Swapping side chains on a minibinder for a tetratricopeptide repeat protein

A tyrosine on one of the target's helices stands out at this site, offering a binder both a broad aromatic ring and a hydroxyl for hydrogen bonding. The target is a tetratricopeptide repeat protein from Pasteurellaceae, possibly a single domain of it, and the binder is a helical miniprotein of 67 residues. All structures and binding changes described here are computed, and none is measured in a laboratory.

Target sequence: MKLTKTLLTSALLATSIFSVQSTAWADMPEQQFQQAVESYDKRDYQTAFKLWLPLAEQGLAEAQSNLGLMYEFGQGIKQDNAEAVKWFRKAAEQGYSMAQFNLGVNYYKGEGVKRNPSKAKEWFRKACENGYQKACDVLR

Starting binder: MSLEDILIMARLILIEIEELIEEVEESIDNGDDDAEEILEALRQAKDDVKAFIEMVEEAKEEAEDDD

Predicted complex (target, then binder):
């Protein structure tokens, strides 16, 4: 009786700890993404960059697109159009329409890549097809 | 450079101006009173770019109607 009750109590505690830890782990990328958004909105760009970088490295397209913008404008990091293009391309190849549009702009202007208006129009078309209205407006 | 290419460039410029207006409006809401003259200049630039787009669109339509 005493030993059996102790084992059940220990198992319930371990299950509860594992469940809580597992739930917290499952939510960590989204919570971290949202913390980066909050920092960005307060113009704490260094914090936003530090929080989005690991998410972008893990393949989150929206984080990759946001890093692209931060490199393009030098927000929390030294401005670098070539690095912006690299991150936009990763997100654009996943079908993220805002990154497809921004990659198109980079090709149209020759910022971070050699200027290529034909390739820019291709990316604008993809972004429009994926619901990014600004890309549709540009092609109109 | 074709009229289509000019329109694409002008529409991209218009989008950039609209984004700058939003950013400056946020700055004013956060108490940067010095940004109000910049906002007025950006709104004028937006109107000028819109007028330019309309002129190029009209020129493009005239070229396409030529028999």
């Amino acid at each position: 009786m005493k030993l059996t009750k102790t084992l059940l109590t220990s198992a319930l505690l371990a299950t509860s700890i594992f469940s809580v830890q597992s739930t917290a782990w499952a939510d960590m990328p989204e919570q971290q993404f949202q913390q980066a958004v909050e920092s960005y909105d307060k113009r704490d760009y260094q914090t936003a960059f530090k929080l989005w970088l690991p998410l972008a490295e893990q393949g989150l397209a929206e984080a990759q697109s946001n890093l692209g913008l931060m490199y393009e404008f030098g927000q929390g990091i030294k401005q670098d159009n070539a690095e912006a293009v690299k991150w936009f391309r990763k997100a654009a190849e996943q079908g993220y329409s805002m990154a497809q549009f921004n990659l198109g702009v980079n090709y149209y202007k020759g910022e971070g890549v050699k200027r290529n208006p034909s390739k820019a129009k291709e990316w604008f078309r993809k972004a429009c097809e994926n619901g990014y209205q600004k890309a549709c407006d540009v092609l109109r | 450079m074709s009229l289509e290419d000019i329109l694409i460039m002008a529409r991209l410029i218009l989008i950039e101006i609209e984004e700058l207006i939003e950013e400056v409006e946020e700055s004013i809401d956060n108490g940067d009173d010095d940004a109000e003259e910049i906002l007025e200049a950006l709104r004028q630039a937006k109107d000028d770019v819109k007028a330019f787009i309309e002129m190029v669109e009209e020129a493009k339509e005239e070229a396409e109607d030529d028999d």

That tyrosine is Tyr108. At the start, the binder's first helix lays Ile8, Met9, Leu12 and Ile15 across a greasy patch that Tyr108 forms with the target's Phe101, Phe124 and Val138. Around it, the binder's Asp5, Glu16, Glu19 and Glu57 make salt bridges to the target's Lys121, Lys109, Lys134 and Arg140, respectively. Each variant below makes one or more swaps in the incumbent, the best binder design so far, and is compared with it.

Variant 1. The N30H variant is predicted to bind neither better nor worse than the incumbent. Neither asparagine nor histidine keeps steady contact with the target from this spot on the first helix, so the new ring seems to have nothing to act on. The starting design remains the incumbent.

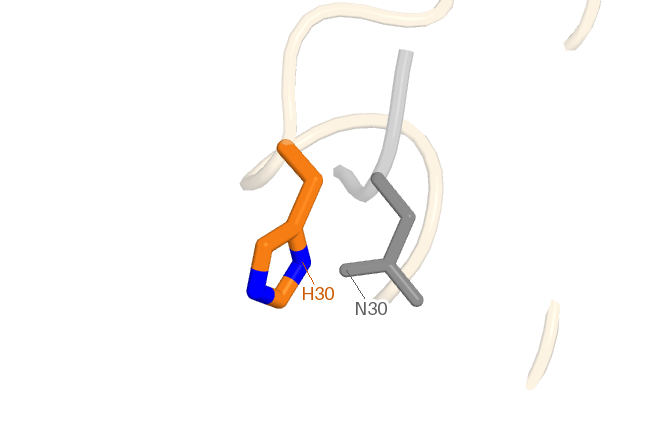
N30H, with no target residue near enough to draw; close-ups show old side chains in gray, new ones in orange and target residues in blue. Throughout, dashed lines are the polar contacts of just the one model drawn; the description keeps to bonds found in a majority of the models.

Variant 2. Binding with E19F is predicted to worsen. Glu19 pairs its negative charge with the target's Lys134, whereas phenylalanine finds no lasting partner here. The likely cost is a salt bridge given up with nothing in return, and the swap is dropped.

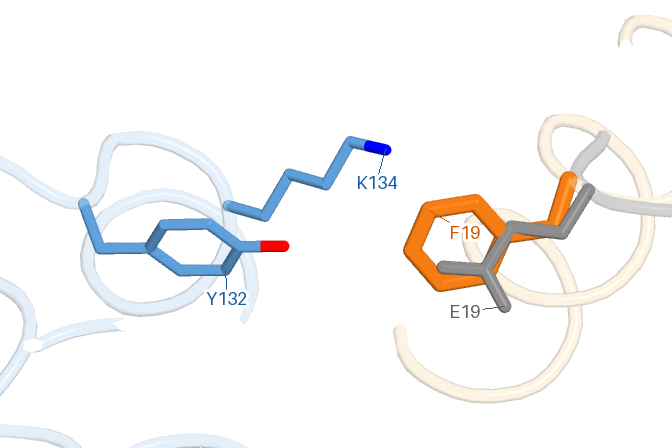
E19F beside the target's Tyr132 and Lys134.

Variant 3. The predicted effect of E19I is to reduce target engagement. Isoleucine only grazes the target's Lys134 and cannot complement its charge as Glu19 does. In this pose, a hydrophobic side chain appears to be a poor trade for the acid, so Glu19 stays.

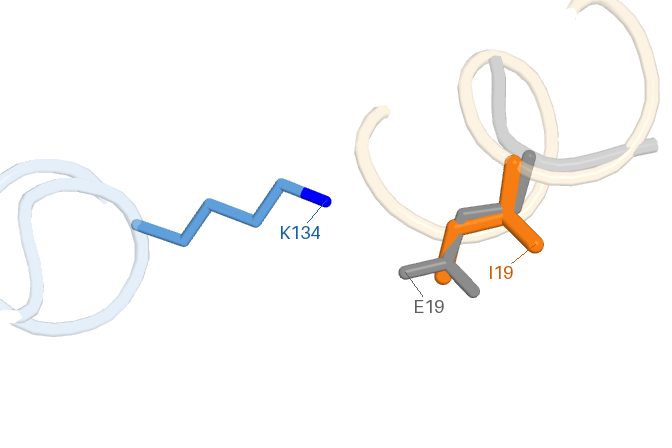
E19I beside the target's Lys134.

Variant 4. The R11A, I15L and E23L variant looks, in the model, like a worse binder than the incumbent. It cannot be placed reliably, so only the old contacts offer clues. Arg11 lies against the target's Val138 and Arg140 and hydrogen-bonds to the latter's backbone, which alanine's lone methyl could not do. Ile15 rests on the target's Phe101 and Lys134, while Glu23 has no steady partner. Losing the arginine is a plausible cause, but the swaps are not separated, and none is kept.

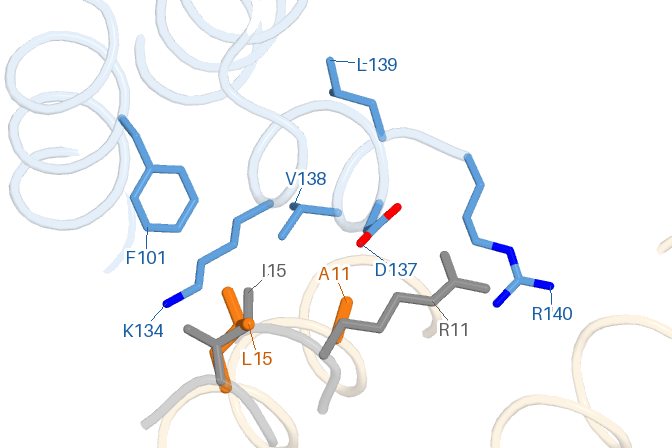
R11A and I15L near the target's Phe101, Lys134, Val138 and Arg140.

Variant 5. With E4F, E16Q and E57A, predicted binding worsens. The model settles on no dependable arrangement. In the incumbent, Glu4 merely brushes the target's Lys121, but Glu16 and the second helix's Glu57 form salt bridges with the target's Lys109 and Arg140. Stripping acids from a surface that faces so much positive charge may explain the decline. The incumbent stands.

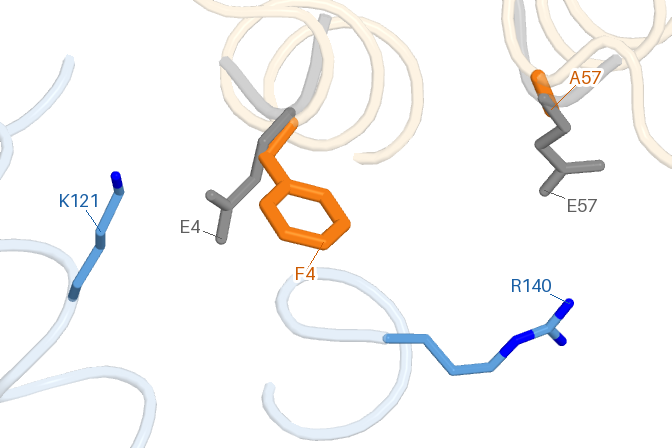
E4F and E57A with the target's Lys121 and Arg140, the variant laid onto the earlier design's pose.

Variant 6. Together, L12K, E16Y and E23I sharply reduce predicted engagement. The variant's position on the target is uncertain. Leu12 normally sits among the target's Phe101, Tyr108, Phe124 and Val138, where burying a lysine's charge would probably be costly. Tyr16 also gives up the acid that pairs with the target's Lys109, while position 23 has no steady contact to lose. The set is discarded.

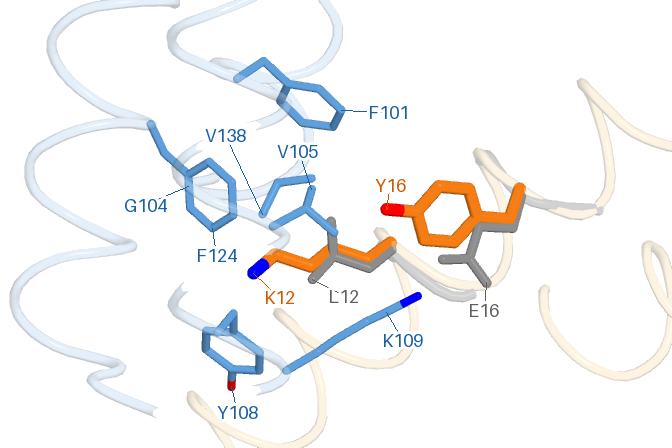
L12K and E16Y near the target's Phe101, Tyr108, Lys109 and Phe124, the variant laid onto the earlier design's pose.

Variant 7. The E26Y variant is expected to bind about as well as the incumbent. Neither the acid nor the aromatic ring holds on to the target from this part of the first helix, which fits the lack of change. Glu26 stays in place.

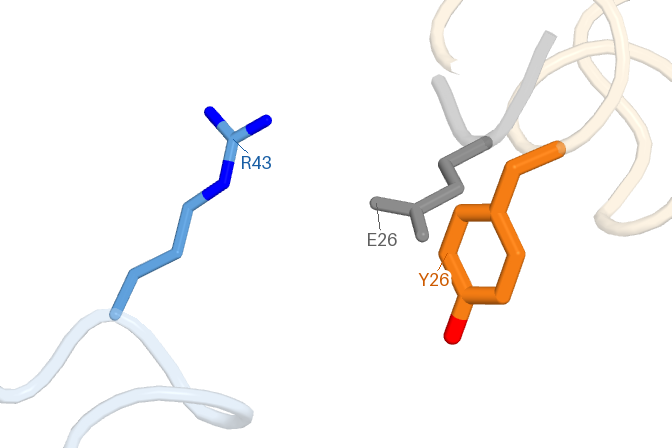
E26Y with the target's Arg43.

Variant 8. Binding with I8R, E16A and E57I is predicted to worsen greatly. No trustworthy pose emerges. Ile8 fits against the target's Tyr108, Lys121 and Val138, so arginine would bring a positive charge to a largely greasy spot beside a lysine. The other swaps remove the acids that pair with the target's Lys109 and Arg140. Any of these could contribute, and all are dropped.

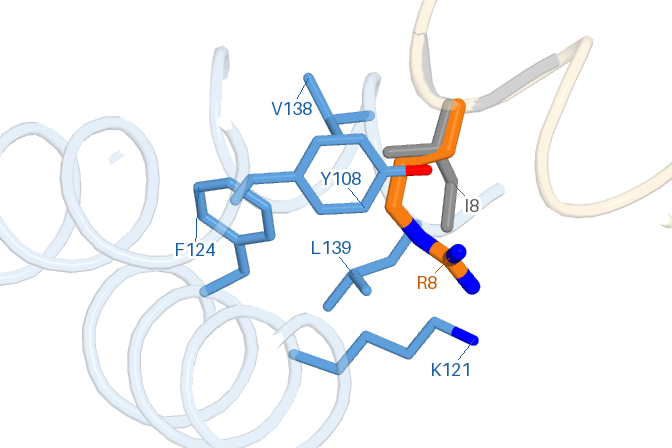
I8R near the target's Tyr108, Lys121 and Val138, the variant laid onto the earlier design's pose.

Variant 9. The computed effect of I8M, M9F and R11G is a steep fall in target engagement. The model cannot dock this variant with any certainty. Ile8 and Met9 both lean on the target's Tyr108, and their replacements are hydrophobic but differently shaped. Glycine removes the Arg11 side chain that reaches the target's Arg140, and it also tends to destabilize helices. The causes cannot be untangled, and the incumbent remains.

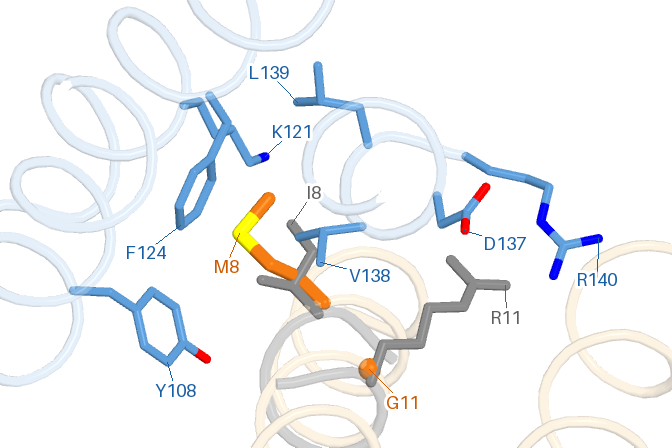
I8M and R11G near the target's Tyr108, Val138 and Arg140.

Variant 10. The I13S, I15V and E16Q variant is modelled as a much worse binder than the incumbent. Its placement is unresolved. Ile13 has no steady target contact, though a serine there might weaken the binder's own fold. Valine shortens the side chain facing the target's Phe101, and glutamine cancels the charge facing the target's Lys109. No single swap can be blamed, and none is carried forward.

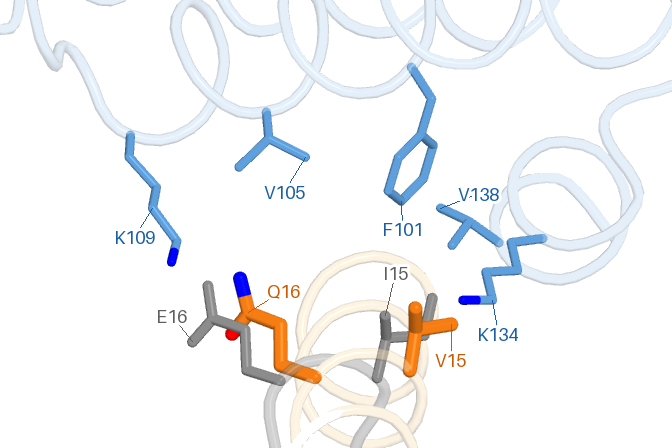
I15V and E16Q near the target's Phe101, Lys109 and Lys134.

Variant 11. With L12I, S27Q and N30H, predicted binding improves. Ile12 keeps leucine's contacts with the target's Tyr108, Phe124 and Val138 but trades Phe101 for Val105, so its earlier branch point may suit the patch better. Gln27 just reaches the target's Arg43, where serine had no steady contact, and His30 remains free. The binder's Asp5 also gains a hydrogen bond to the target's Tyr108. Since N30H alone changes little, the other swaps are likelier contributors, though neither is isolated. This variant becomes the incumbent.

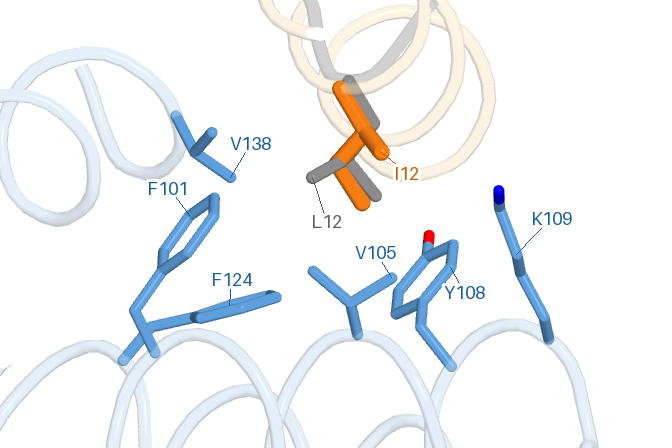
L12I among the target's Phe101, Val105, Tyr108, Phe124 and Val138.

Variant 12. In combination, E16Q, E19H and E58A lower predicted engagement. Gln16 only skims the target's Val105 and Lys109, and His19 offers the target's Lys134 a hydrogen bond in place of a salt bridge. Position 58, on the second helix, has no steady contact either way. Neutral polar groups seem to be weak substitutes for acids opposite these lysines, so the incumbent is retained.

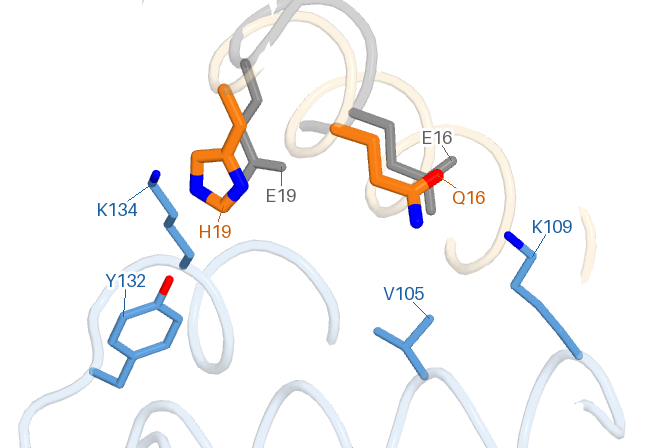
E16Q and E19H beside the target's Lys109 and Lys134.

Variant 13. The I8F variant looks like a far worse binder than the incumbent in the prediction. This swap alone leaves the model unsure where the binder sits. Ile8 nestles against the target's Tyr108, Lys121 and Val138, and a rigid ring may not fit the same space. Hydrophobicity alone is apparently not enough here, and Ile8 stays.

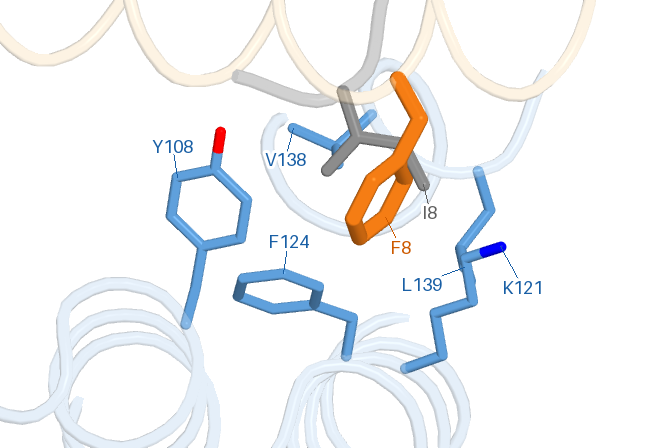
I8F near the target's Tyr108, Lys121, Phe124 and Val138.

Variant 14. Binding with L20Q, E23V and E26R is expected to improve. Arg26 lies against the target's Asp41 and forms a salt bridge with it, where glutamate had no steady partner. Val23 lightly touches the target's Tyr40, replacing a faint contact with Arg43, and position 20 stays out of the interface. Elsewhere, the binder's Met9, Glu18 and Glu19 gain contacts with the target's Lys109, Lys134 and Tyr132, respectively, while its Asp5 and Ile8 let go of the target's Lys121, and Asp5 loses its backbone hydrogen bond to the target's Tyr108. The new charge pair is an appealing explanation, but credit belongs to the set, which becomes the incumbent.

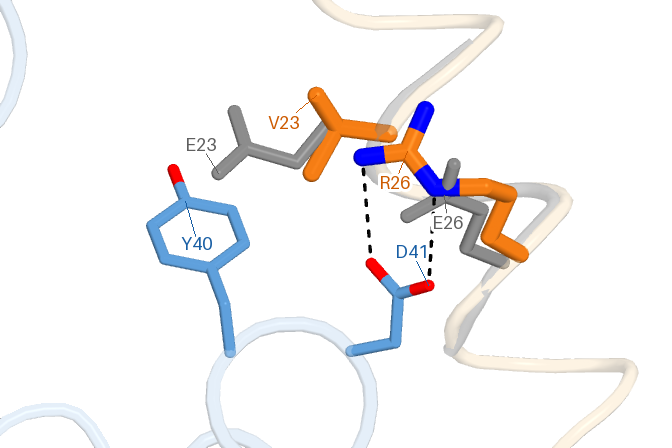
E26R and E23V with the target's Tyr40 and Asp41, the old binder laid onto the new pose.

Variant 15. The modelled effect of D32W is improved target engagement. In the incumbent, Asp32, in the binder's loop, forms a salt bridge with the target's Arg43. Tryptophan rests against that arginine instead, and its broad, electron-rich ring may be a good match for the flat, positive side chain. The binder's Gln27 also shifts its hydrogen bond from the target's Arg43 to the backbone of the target's Tyr40, which may share in the gain. The swap is carried forward into a new incumbent.

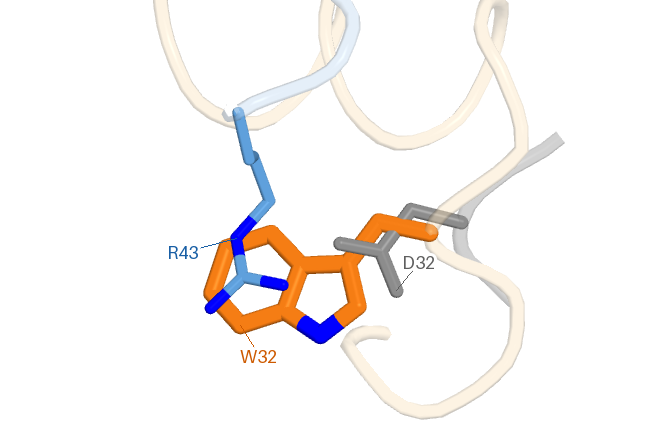
D32W beside the target's Arg43.

Variant 16. The I15V variant is computed to be neither a better nor a worse binder than the incumbent. Valine, one carbon smaller, keeps isoleucine's contacts with the target's Phe101 and Lys134. This suggests that the other swaps matter more in variant 10, although the background differs. Ile15 is retained.

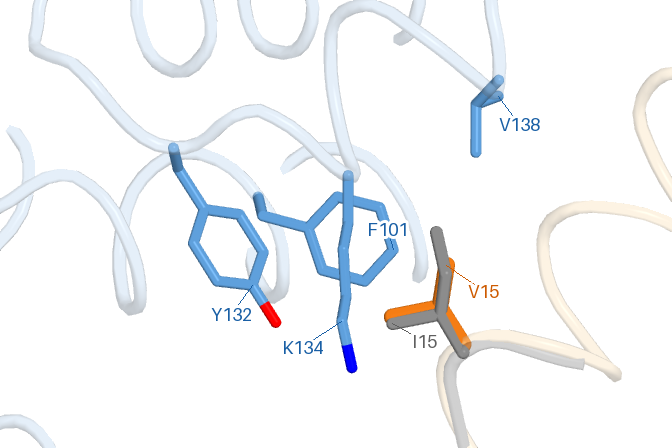
I15V near the target's Phe101, Tyr132, Lys134 and Val138.

Variant 17. With E18Y, R26Q and Q27L, predicted binding worsens sharply. None of the new side chains holds a steady contact. Gone are Glu18's salt bridge to the target's Lys134, Arg26's to the target's Asp41, and Gln27's hydrogen bonds to the target's Tyr45 and Tyr40 backbone. The binder shifts, regaining the target's Lys121 but losing hydrogen bonds to the target's Tyr108 and Tyr132. These polar links appear to anchor the helix as a group, and the swaps are rejected.

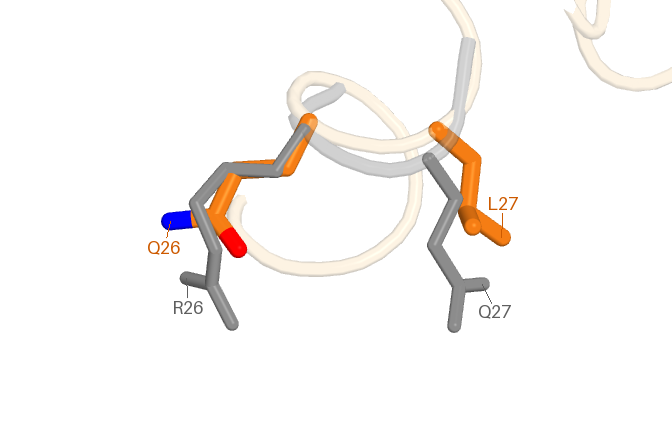
Q27L and R26Q, the old binder laid onto the new pose, with no target residue near enough to draw.

Variant 18. The expected effect of I12L, E19R and H30F is reduced engagement. Leu12 goes back to the target's Phe101 at the expense of Val105, and the binder's Met9 loses the target's Lys109, though its Ile8 gains the target's Val138. Arg19 hydrogen-bonds to the target's Asn102 instead of Tyr132 and reverses a charge near a basic surface. Phe30 touches the target's Asp41 and Lys42, as His30 does by this stage. The result fits a preference for Ile12 without proving it, and the incumbent stays.

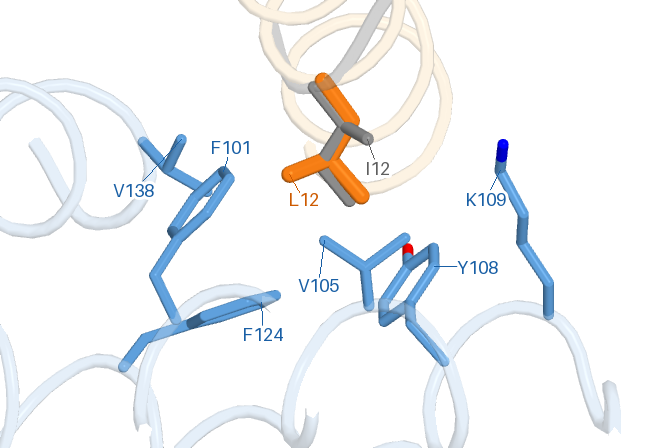
I12L among the target's Phe101, Val105, Tyr108, Phe124 and Val138.

Variant 19. The I15V, E19F and W32S variant is predicted to bind about as well as the incumbent. Val15 preserves its contacts. Phe19 gives up the hydrogen bond to the target's Tyr132 but, unlike in variant 2, finds hydrophobic partners in the target's Leu69 and Met98. Ser32 still touches the target's Arg43, which gains a salt bridge from the binder's Asp34. Gains and losses may cancel, showing how a swap's value can depend on its surroundings. The incumbent is unchanged.

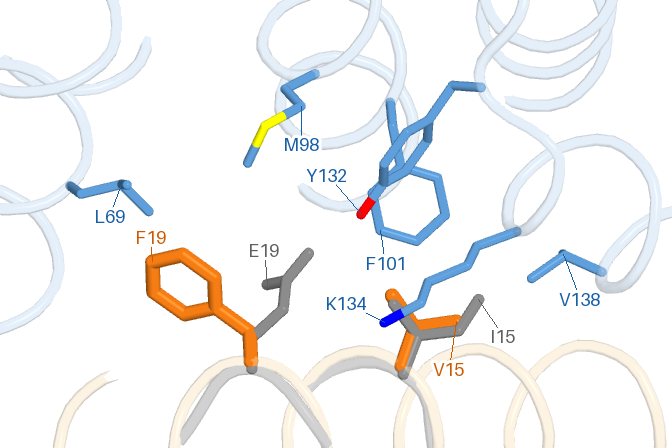
I15V and E19F near the target's Leu69, Met98, Phe101 and Tyr132.

The best design overall is variant 15, which carries L12I, L20Q, E23V, E26R, S27Q, N30H and D32W. It is predicted to bind far better than the start, with a confidently modelled interface.

Final binder: MSLEDILIMARIILIEIEEQIEVVERQIDHGWDDAEEILEALRQAKDDVKAFIEMVEEAKEEAEDDD

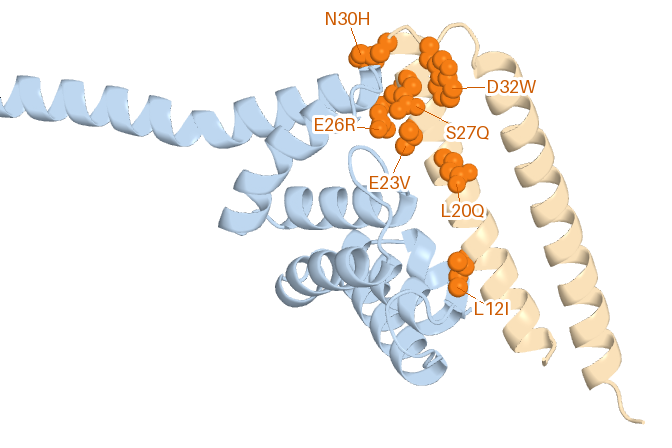
The whole final complex, with the target in pale blue, the binder in pale orange and side chains that differ from the start as orange spheres.

For this target, the predictions favor a long helix with a closely fitted hydrophobic face. Binder positions 8, 9 and 12 carry it against the target's Tyr108, with isoleucine, methionine and isoleucine in the best design, while position 15 accepts isoleucine or valine beside the target's Phe101. At the rim, they favor an acid at 16 for the target's Lys109 and acids around 18, 19 and 22 for its Lys134 and Tyr132. The binder's Asp5 adds a hydrogen bond to the target's Tyr108, and its Arg11 adds one to the backbone of the target's Arg140.

Farther along, the predictions favor reaching the target's Tyr40 to Tyr45 stretch, with a small hydrophobic residue at binder position 23, a positive charge at 26 for the target's Asp41, a hydrogen-bonding amide at 27 and tryptophan at 32 for its Arg43. Of these choices, only the tryptophan is tested alone, and serine serves there in another combination. The things to avoid are a bulky ring at position 8 and, on the evidence of combined swaps, a charge at 8 or 12, a truncated Arg11, and the loss of rim salt bridges or hydrogen bonds without a new contact to replace them.